# Designing a minibinder against a Tat pathway signal sequence domain protein

The target is a Tat pathway signal sequence domain protein from Alphaproteobacteria, possibly one domain of a longer chain. Its site consists mainly of strands and mixes hydrophobic with charged side chains.

Target sequence: MLTRLSPYSPLSFALALFASATSSQAQDAAADVMLELNRVDQIDTACRLTFMARNGLAEDIGSFALETVLIDAEGRVAQLTVFDFGALPAGTPRVRQFDLAELRCDTLGRVLINGVAECAGPVDCAERLRFETRTELELIG

The binder has 64 residues, forming three helices, a short strand and connecting loops.

Starting binder: QEREELYERLKKFFSKARGYNLDKGGDPKDEEYWAEKIERFIKRILKRFPDKELRDLLEPRDRQ

The two are predicted to dock like this:
Amino acid sequence: MLTRLSPYSPLSFALALFASATSSQAQDAAADVMLELNRVDQIDTACRLTFMARNGLAEDIGSFALETVLIDAEGRVAQLTVFDFGALPAGTPRVRQFDLAELRCDTLGRVLINGVAECAGPVDCAERLRFETRTELELIG
Amino acid sequence: QEREELYERLKKFFSKARGYNLDKGGDPKDEEYWAEKIERFIKRILKRFPDKELRDLLEPRDRQ
């Protein structure tokens, strides 16, 4: 006995819309840890560096810290420090600021990331780092 | 010898950066944490760069 078919069209159309709820993501376009030097400001006697850090990996970074060399406009080492970015949850950019005491920003030429001091995550953070700058200082690593 | 001298010179360039992310420091990283980070950083520099290159990067201009 063949089933007496109910029409597909009206209700099937609605179910198809529900079943076609898709999630399109651009996760693969951000498969790195991006570090952008966003601003440099002279705050009294300290030089303030403002970074945007985006963890584009799939998993959170629980602790992120970078060995950093400040290089003056003549190419000489001015200062060594470690920037502790703290946690970098996946996806959302984080703003991190660091004050370098007794330093004139206008004497600097570049910021060299010497290496990863901490990266609590499942990937090799050093190979995933990408650098950008919106300032006159170069950011390299 | 020469590596130890370079180590001490690099150490003089260290300054702690204050994170302005407002953690108000009720629980700062202690002196042992920073001492460890500084030592590992300097040792990595010494391993990565030849002595001649480091001396050039660290020498002041004193021929003025």
């Amino acid at each position: 006995m063949l089933t007496r078919l109910s029409p597909y069209s009206p209700l099937s159309f609605a179910l198809a819309l529900f079943a076609s709820a898709t999630s399109s993501q651009a996760q693969d376009a951000a498969a790195d840890v991006m570090l952008e030097l966003n601003r440099v400001d002279q705050i009294d006697t300290a030089c303030r560096l403002t970074f945007m850090a985006r963890n584009g990996l799939a998993e959170d970074i629980g602790s992120f810290a970078l060995e950093t060399v400040l290089i003056d406009a003549e190419g000489r080492v001015a200062q060594l420090t470690v920037f502790d970015f703290g946690a970098l949850p996946a996806g959302t950019p984080r703003v991190r600021q660091f004050d370098l005491a007794e330093l004139r920003c206008d004497t600097l030429g570049r910021v060299l990331i010497n290496g990863v001091a901490e990266c609590a995550g499942p990937v090799d953070c050093a190979e995933r780092l990408r650098f950008e700058t919106r300032t006159e200082l170069e950011l390299i690593g | 010898q020469e590596r130890e001298e370079l180590y001490e010179r690099l150490k003089k360039f260290f300054s702690k950066a204050r994170g302005y992310n407002l953690d108000k420091g009720g629980d700062p990283k202690d002196e042992e944490y920073w001492a460890e980070k500084i030592e590992r950083f300097i040792k990595r520099i010494l391993k990565r760069f030849p002595d001649k290159e480091l001396r050039d990067l660290l020498e002041p201009r004193d021929r003025q």

Every structure and every effect on binding described here is computed, not measured. Each variant is built on the running best, initially the starting binder, and compared with it.

## The centre of helix 2

Does the F41W variant retain less affinity for the target than the running best?

Prediction: Yes, far less, and the change is dropped. Binder Phe41 lies against target Glu67, Thr68, Val69, Leu80, Thr81 and Asn114. With tryptophan, the binder cannot be placed reliably. The larger ring probably suits this central patch poorly.

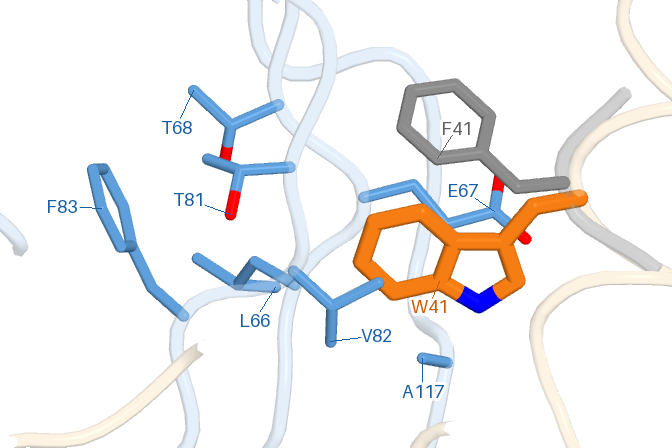
F41W laid onto the earlier pose near target Glu67, Thr68 and Thr81, with the old side chain gray, the new one orange and target residues blue. Each close-up shows one of several predicted models, with close polar atoms joined by dashes; only those that persist from model to model count as bonds in the text.

## The strand and the loop before it

What is the binding consequence of R18K?

Prediction: Enhanced binding, making this the running best. In the binder's strand, arginine and lysine both keep a positive charge and hydrogen-bond backbone to backbone with target Asp99. Elsewhere, binder Lys29 gains contact with target Asp84, but the unchanged pairing at position 18 does not explain the gain.

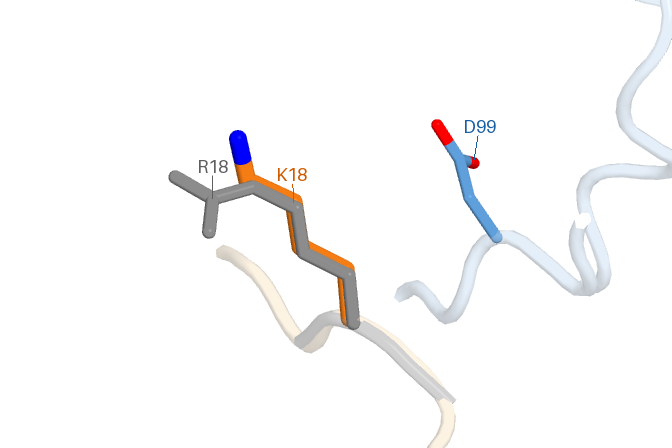
R18K beside target Asp99.

Do S15V and A17P reduce the binder's affinity?

Prediction: No, they raise it, and both are carried forward. Binder Val15 keeps serine's contact with target Gln79 and its backbone hydrogen bonds to Leu80 and Thr81. Binder Pro17 gives up alanine's backbone bond to target Thr81 but stays against Phe83 and Phe98. Valine favors an extended backbone and proline restricts motion, so either may steady this loop.

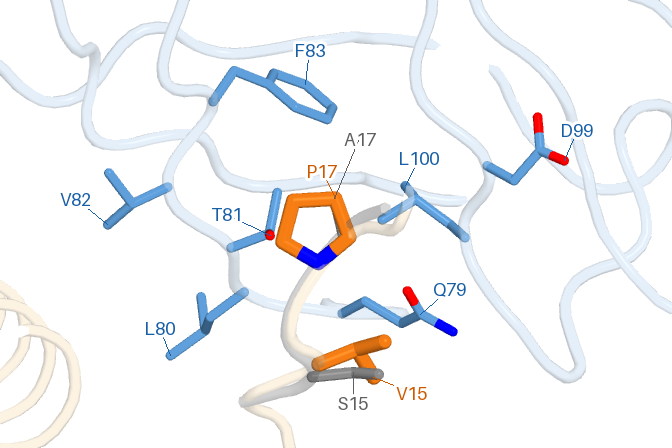
S15V and A17P near target Gln79, Leu80, Thr81 and Phe83.

Does the variant with P17V, Y20F, R44G and L57K retain less affinity?

Prediction: Yes, far less, so the running best stands. No dependable pose emerges. Previously, binder Pro17 met target Phe83 and Phe98, Arg44 formed a salt bridge with target Glu67, Leu57 bonded to the backbone of target Val77, and Tyr20 made only faint contact. Glycine removes that bridge and may loosen helix 2, but no single change can be blamed.

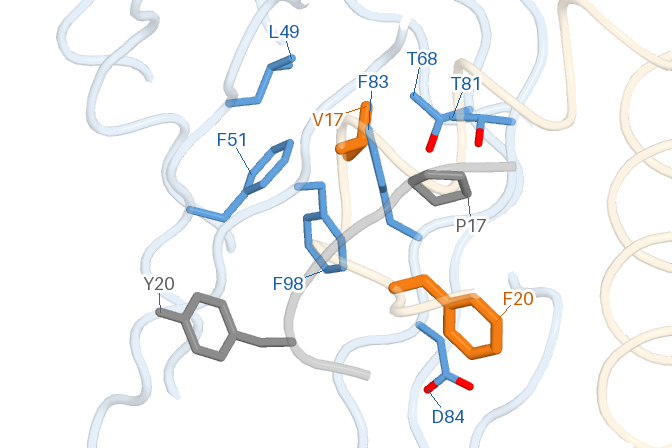
P17V and Y20F laid onto the earlier pose near target Phe83, Asp84 and Phe98.

How do V15H, P17H, R40Y and D56E affect binding?

Prediction: Greatly reduced binding, and the changes are discarded. The binder shifts: His15 loses valine's bonds to target Leu80 and Thr81, His17 leaves the target's phenylalanines, and binder Leu10 and Phe13 release target Leu80. Binder positions 40 and 56 remain marginal, which suggests that the bulkier, more polar loop residues are responsible.

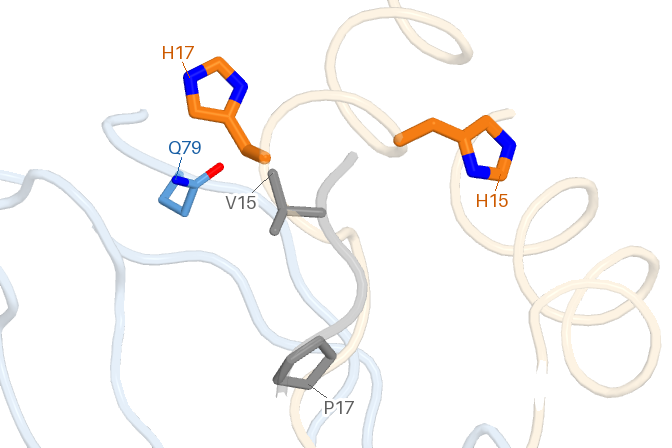
V15H and P17H near target Gln79, with the old binder laid onto the new pose.

## The helical faces

Do F13Y, Y33D and F41W reduce the binder's affinity?

Prediction: Yes, sharply, and none is kept. In helix 1, binder Tyr13 preserves phenylalanine's contacts with target Val77 and Leu80. In helix 2, Asp33 replaces a hydrogen bond to target Asp84 with a negative charge near Asp84 and Glu118, probably causing repulsion. Binder Trp41 does occupy the central patch here, but it already fared badly alone.

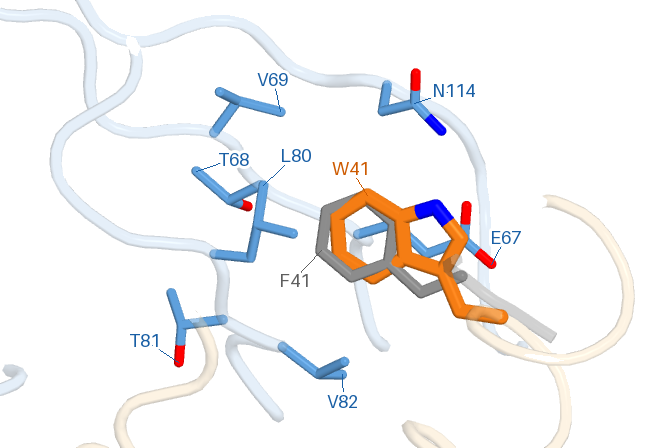
F41W among target Glu67, Val69, Leu80, Val82 and Asn114.

Does the R40I variant retain less affinity?

Prediction: No, it retains about the same, and the running best stays. Arginine and isoleucine at this helix 2 position both merely graze target Glu67, so the charge seems to contribute little.

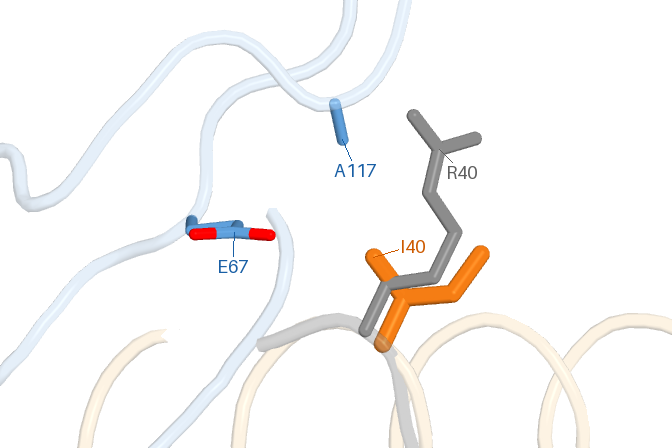
R40I near target Glu67 and Ala117.

What do R48V and D56P mean for binding?

Prediction: Essentially unaltered binding, so neither is adopted. In helix 2, binder Val48 loses arginine's hydrogen bonds to target Asn114, which therefore appear dispensable. In helix 3, position 56 only brushes target Arg76 with either side chain.

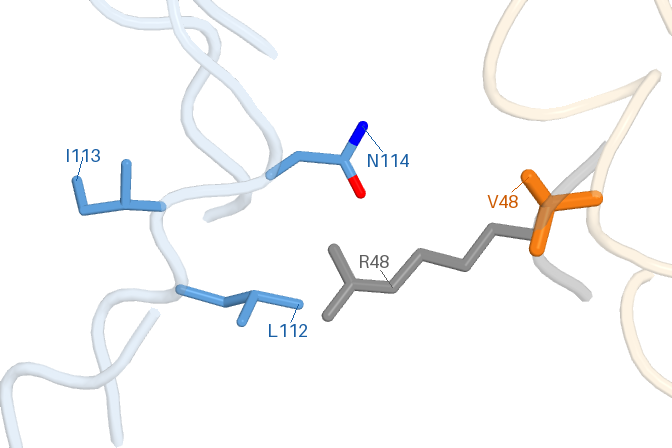
R48V near target Leu112, Ile113 and Asn114.

## Contacts around the target's Leu80

Do F14L and K16T reduce the binder's affinity?

Prediction: Yes, they reduce it, and both are dropped. In the binder's loop, Phe14 spans target Leu80, Thr81 and Val82, whereas leucine reaches only Leu80. Position 16 hardly meets the target before or after, so the lost aromatic surface is the likelier cause.

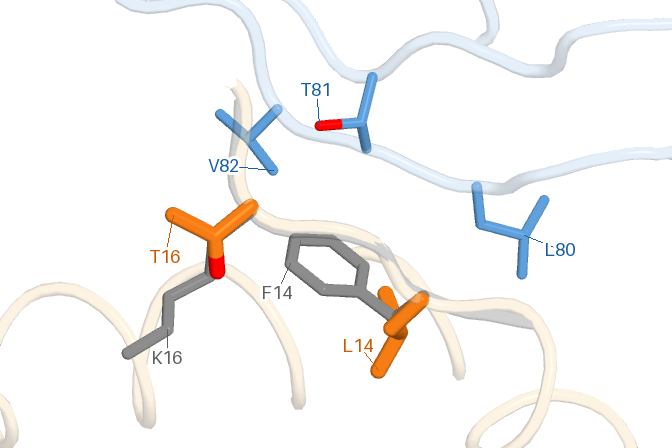
F14L and K16T beside target Leu80, Thr81 and Val82.

Does the variant with F13K, Y33W, I38R and E39R retain less affinity?

Prediction: No, it holds more and becomes the running best. Binder Lys13 loses phenylalanine's packing against target Leu80, but keeps the backbone bond there and adds one to the backbone of Val77. Binder Trp33 exchanges tyrosine's hydrogen bond to target Asp84 for one to Glu118, while spreading over Ala65, Val82 and Asp84. A broad ring with a hydrogen-bond donor plausibly suits this partly acidic surface. Binder positions 38 and 39 make no lasting target contact before or after, and the credit cannot be divided.

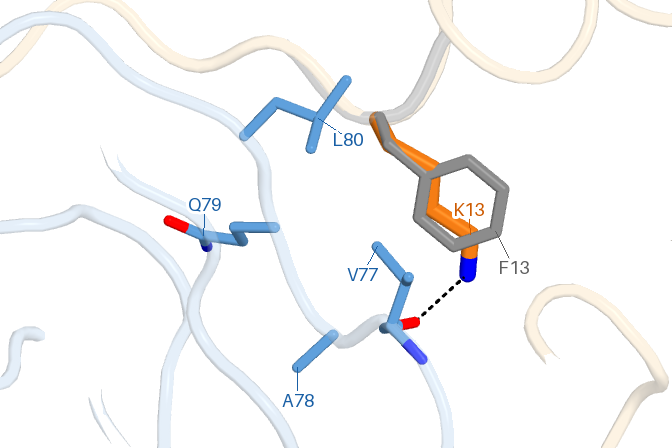
F13K beside target Val77, Ala78, Gln79 and Leu80.

What is the binding consequence of L22I, K24L and F41D?

Prediction: Reduced binding, leaving the running best in place. Binder Asp41 hydrogen-bonds to target Asn114 and still touches Glu67, but abandons Thr68, Val69, Leu80 and Thr81. A small, charged side chain is probably a poor replacement for the ring. In the binder's loop, Ile22 loses leucine's contacts with target Val95 and Gln97, while Leu24 newly reaches target Arg96.

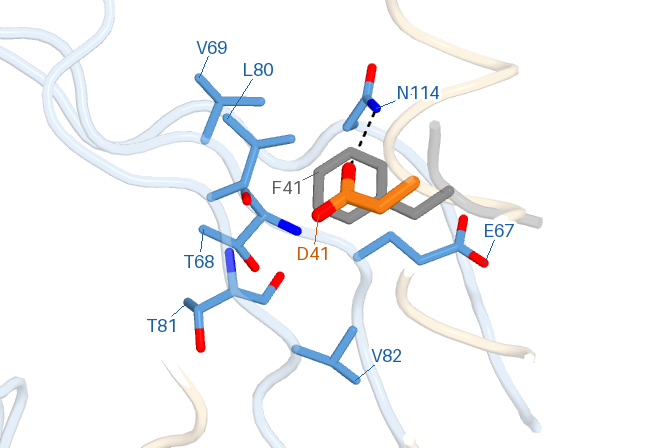
F41D near target Glu67, Val69, Leu80 and Asn114.

## The strand, the loops and the outer helices

Do G19S, N21P and E59G reduce the binder's affinity?

Prediction: No, they raise it, and this variant becomes the running best. In the binder's strand, Ser19 rests against target Phe98, which glycine only skimmed. In the loops, Pro21 loses asparagine's hydrogen bond to target Arg96, and Gly59 loses a backbone bond to target Arg76. Meanwhile, binder Lys24 gains a salt bridge with target Asp84 and contact with Phe85. Proline may help position that loop, though its effect is not isolated.

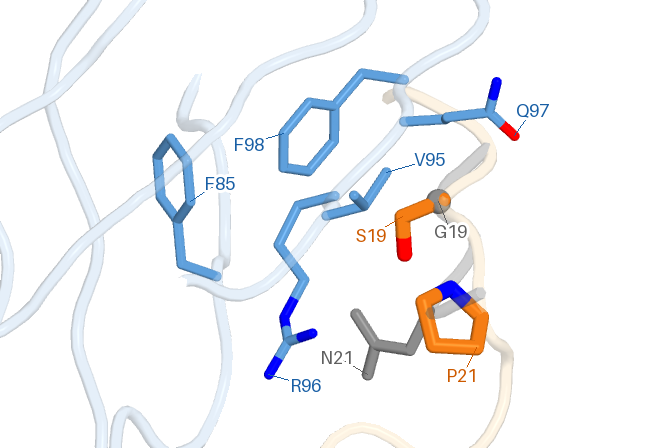
G19S and N21P near target Val95, Arg96, Gln97 and Phe98.

Does the L57M variant retain less affinity?

Prediction: No, it retains about the same, and is not carried forward. In helix 3, binder Met57 keeps leucine's backbone bond to target Val77 and adds packing against it, apparently too little to matter.

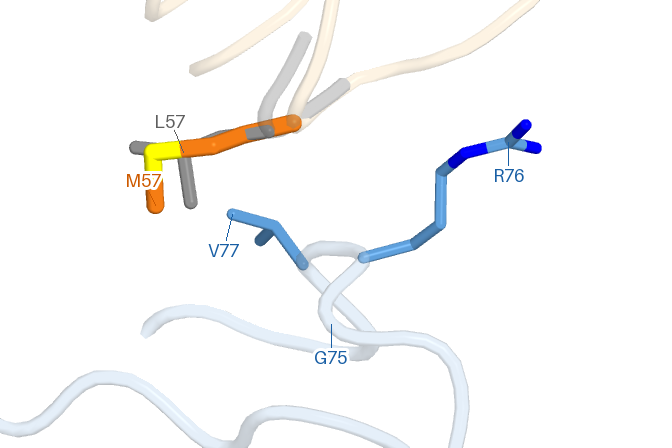
L57M near target Gly75, Arg76 and Val77.

How do L10M, I45L and L57M affect binding?

Prediction: Practically unaltered binding, so the running best stays. Binder Met10 in helix 1 and Leu45 in helix 2 both maintain contact with target Leu80, and Leu45 also reaches Asn114. Binder Met57 again leans on target Val77. These positions seem to tolerate similar hydrophobic side chains.

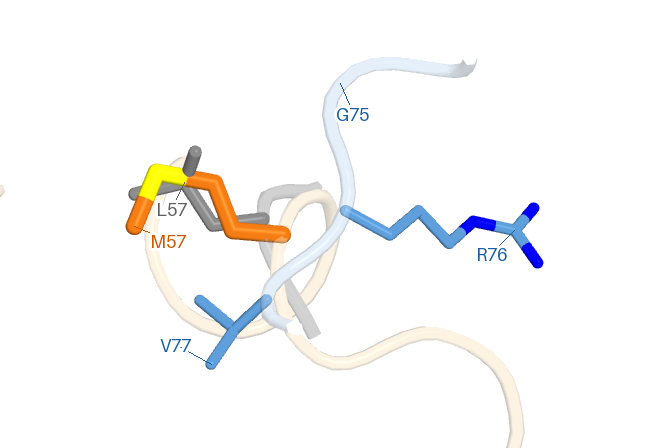
L57M, from the combined variant, near target Gly75, Arg76 and Val77.

Do L10H, G25A, K29R and R44M reduce the binder's affinity?

Prediction: Yes, they reduce it, and all are discarded. Binder His10 still meets target Leu80, though with a more polar ring, and loop residue Arg29 keeps lysine's bonds to target Ser63 and Asp84. Binder Met44 forfeits the salt bridge to target Glu67. Binder Ala25 loses glycine's faint contact with target Gly86 and Ala87, and neighbouring Lys24 lets go of target Asp84 and Phe85. Either lost salt bridge could contribute.

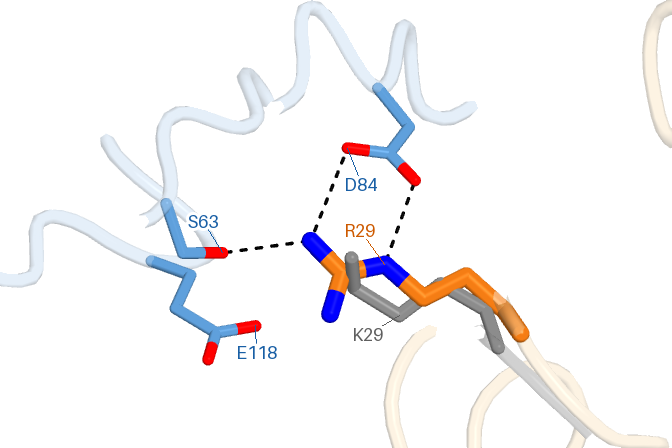
K29R near target Ser63, Asp84 and Glu118.

Does the variant with P17Y, Y20W and K29T retain less affinity?

Prediction: Yes, it retains less, and the running best stands. Binder Tyr17 touches target Thr81 and Phe83 but loses proline's contacts with Phe98 and Leu100. Binder Trp20 preserves tyrosine's pairing with target Gln97. Short, neutral Thr29 loses lysine's bonds to target Ser63 and Asp84, and binder Lys24 also leaves Asp84. The loss may reflect poorer packing, weaker charge pairing or both.

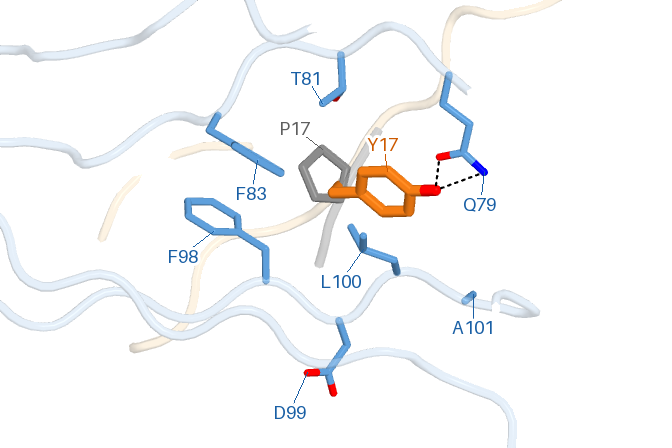
P17Y near target Thr81, Phe83, Phe98 and Leu100.

## The whole interface

The overall best carries F13K, S15V, A17P, R18K, G19S, N21P, Y33W, I38R, E39R and E59G. It is predicted to bind far better than the starting binder, with a confidently modelled interface.

Final binder: QEREELYERLKKKFVKPKSYPLDKGGDPKDEEWWAEKRRRFIKRILKRFPDKELRDLLGPRDRQ

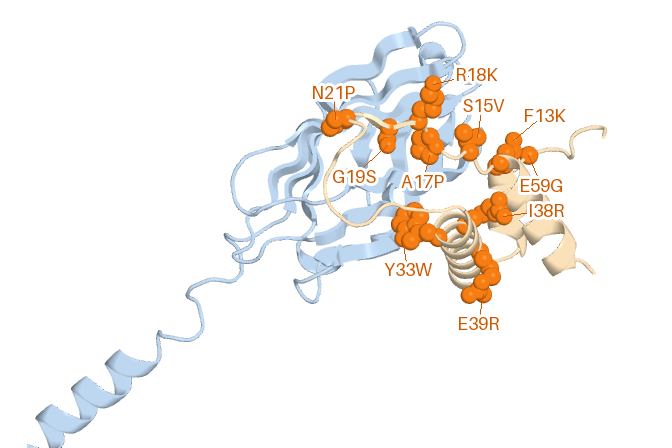
The final complex, with the target pale blue, the binder pale orange and side chains that differ from the start as orange spheres.

## What this target wants from a binder

The predictions favor a hydrophobic centre around target Leu80. Binder position 41 does best with phenylalanine, position 14 appears to need its aromatic reach, and positions 10 and 45 accept medium-sized hydrophobic side chains. Backbone hydrogen bonds join binder positions 13 and 15 to target Leu80, 18 to Asp99, 20 to Gln97 and 57 to Val77. Along this stretch, the favored designs have lysine at 13 and 18, valine at 15, and proline at 17 against target Phe83, Phe98 and Leu100.

Around that centre, the predictions favor partners for the target's acidic residues: binder Lys24 and Lys29 for Asp84, Trp33 and Lys37 for Glu118, and Arg44 for Glu67. Binder positions 40, 48 and 56 seem to matter less.

The clearest change to avoid is tryptophan at binder position 41. With less certainty, because they come only in combinations, the predictions also disfavor aspartate at 33 or 41, histidine at 15, leucine at 14, replacing Pro17, and giving up the salt bridges to target Glu67 and Asp84.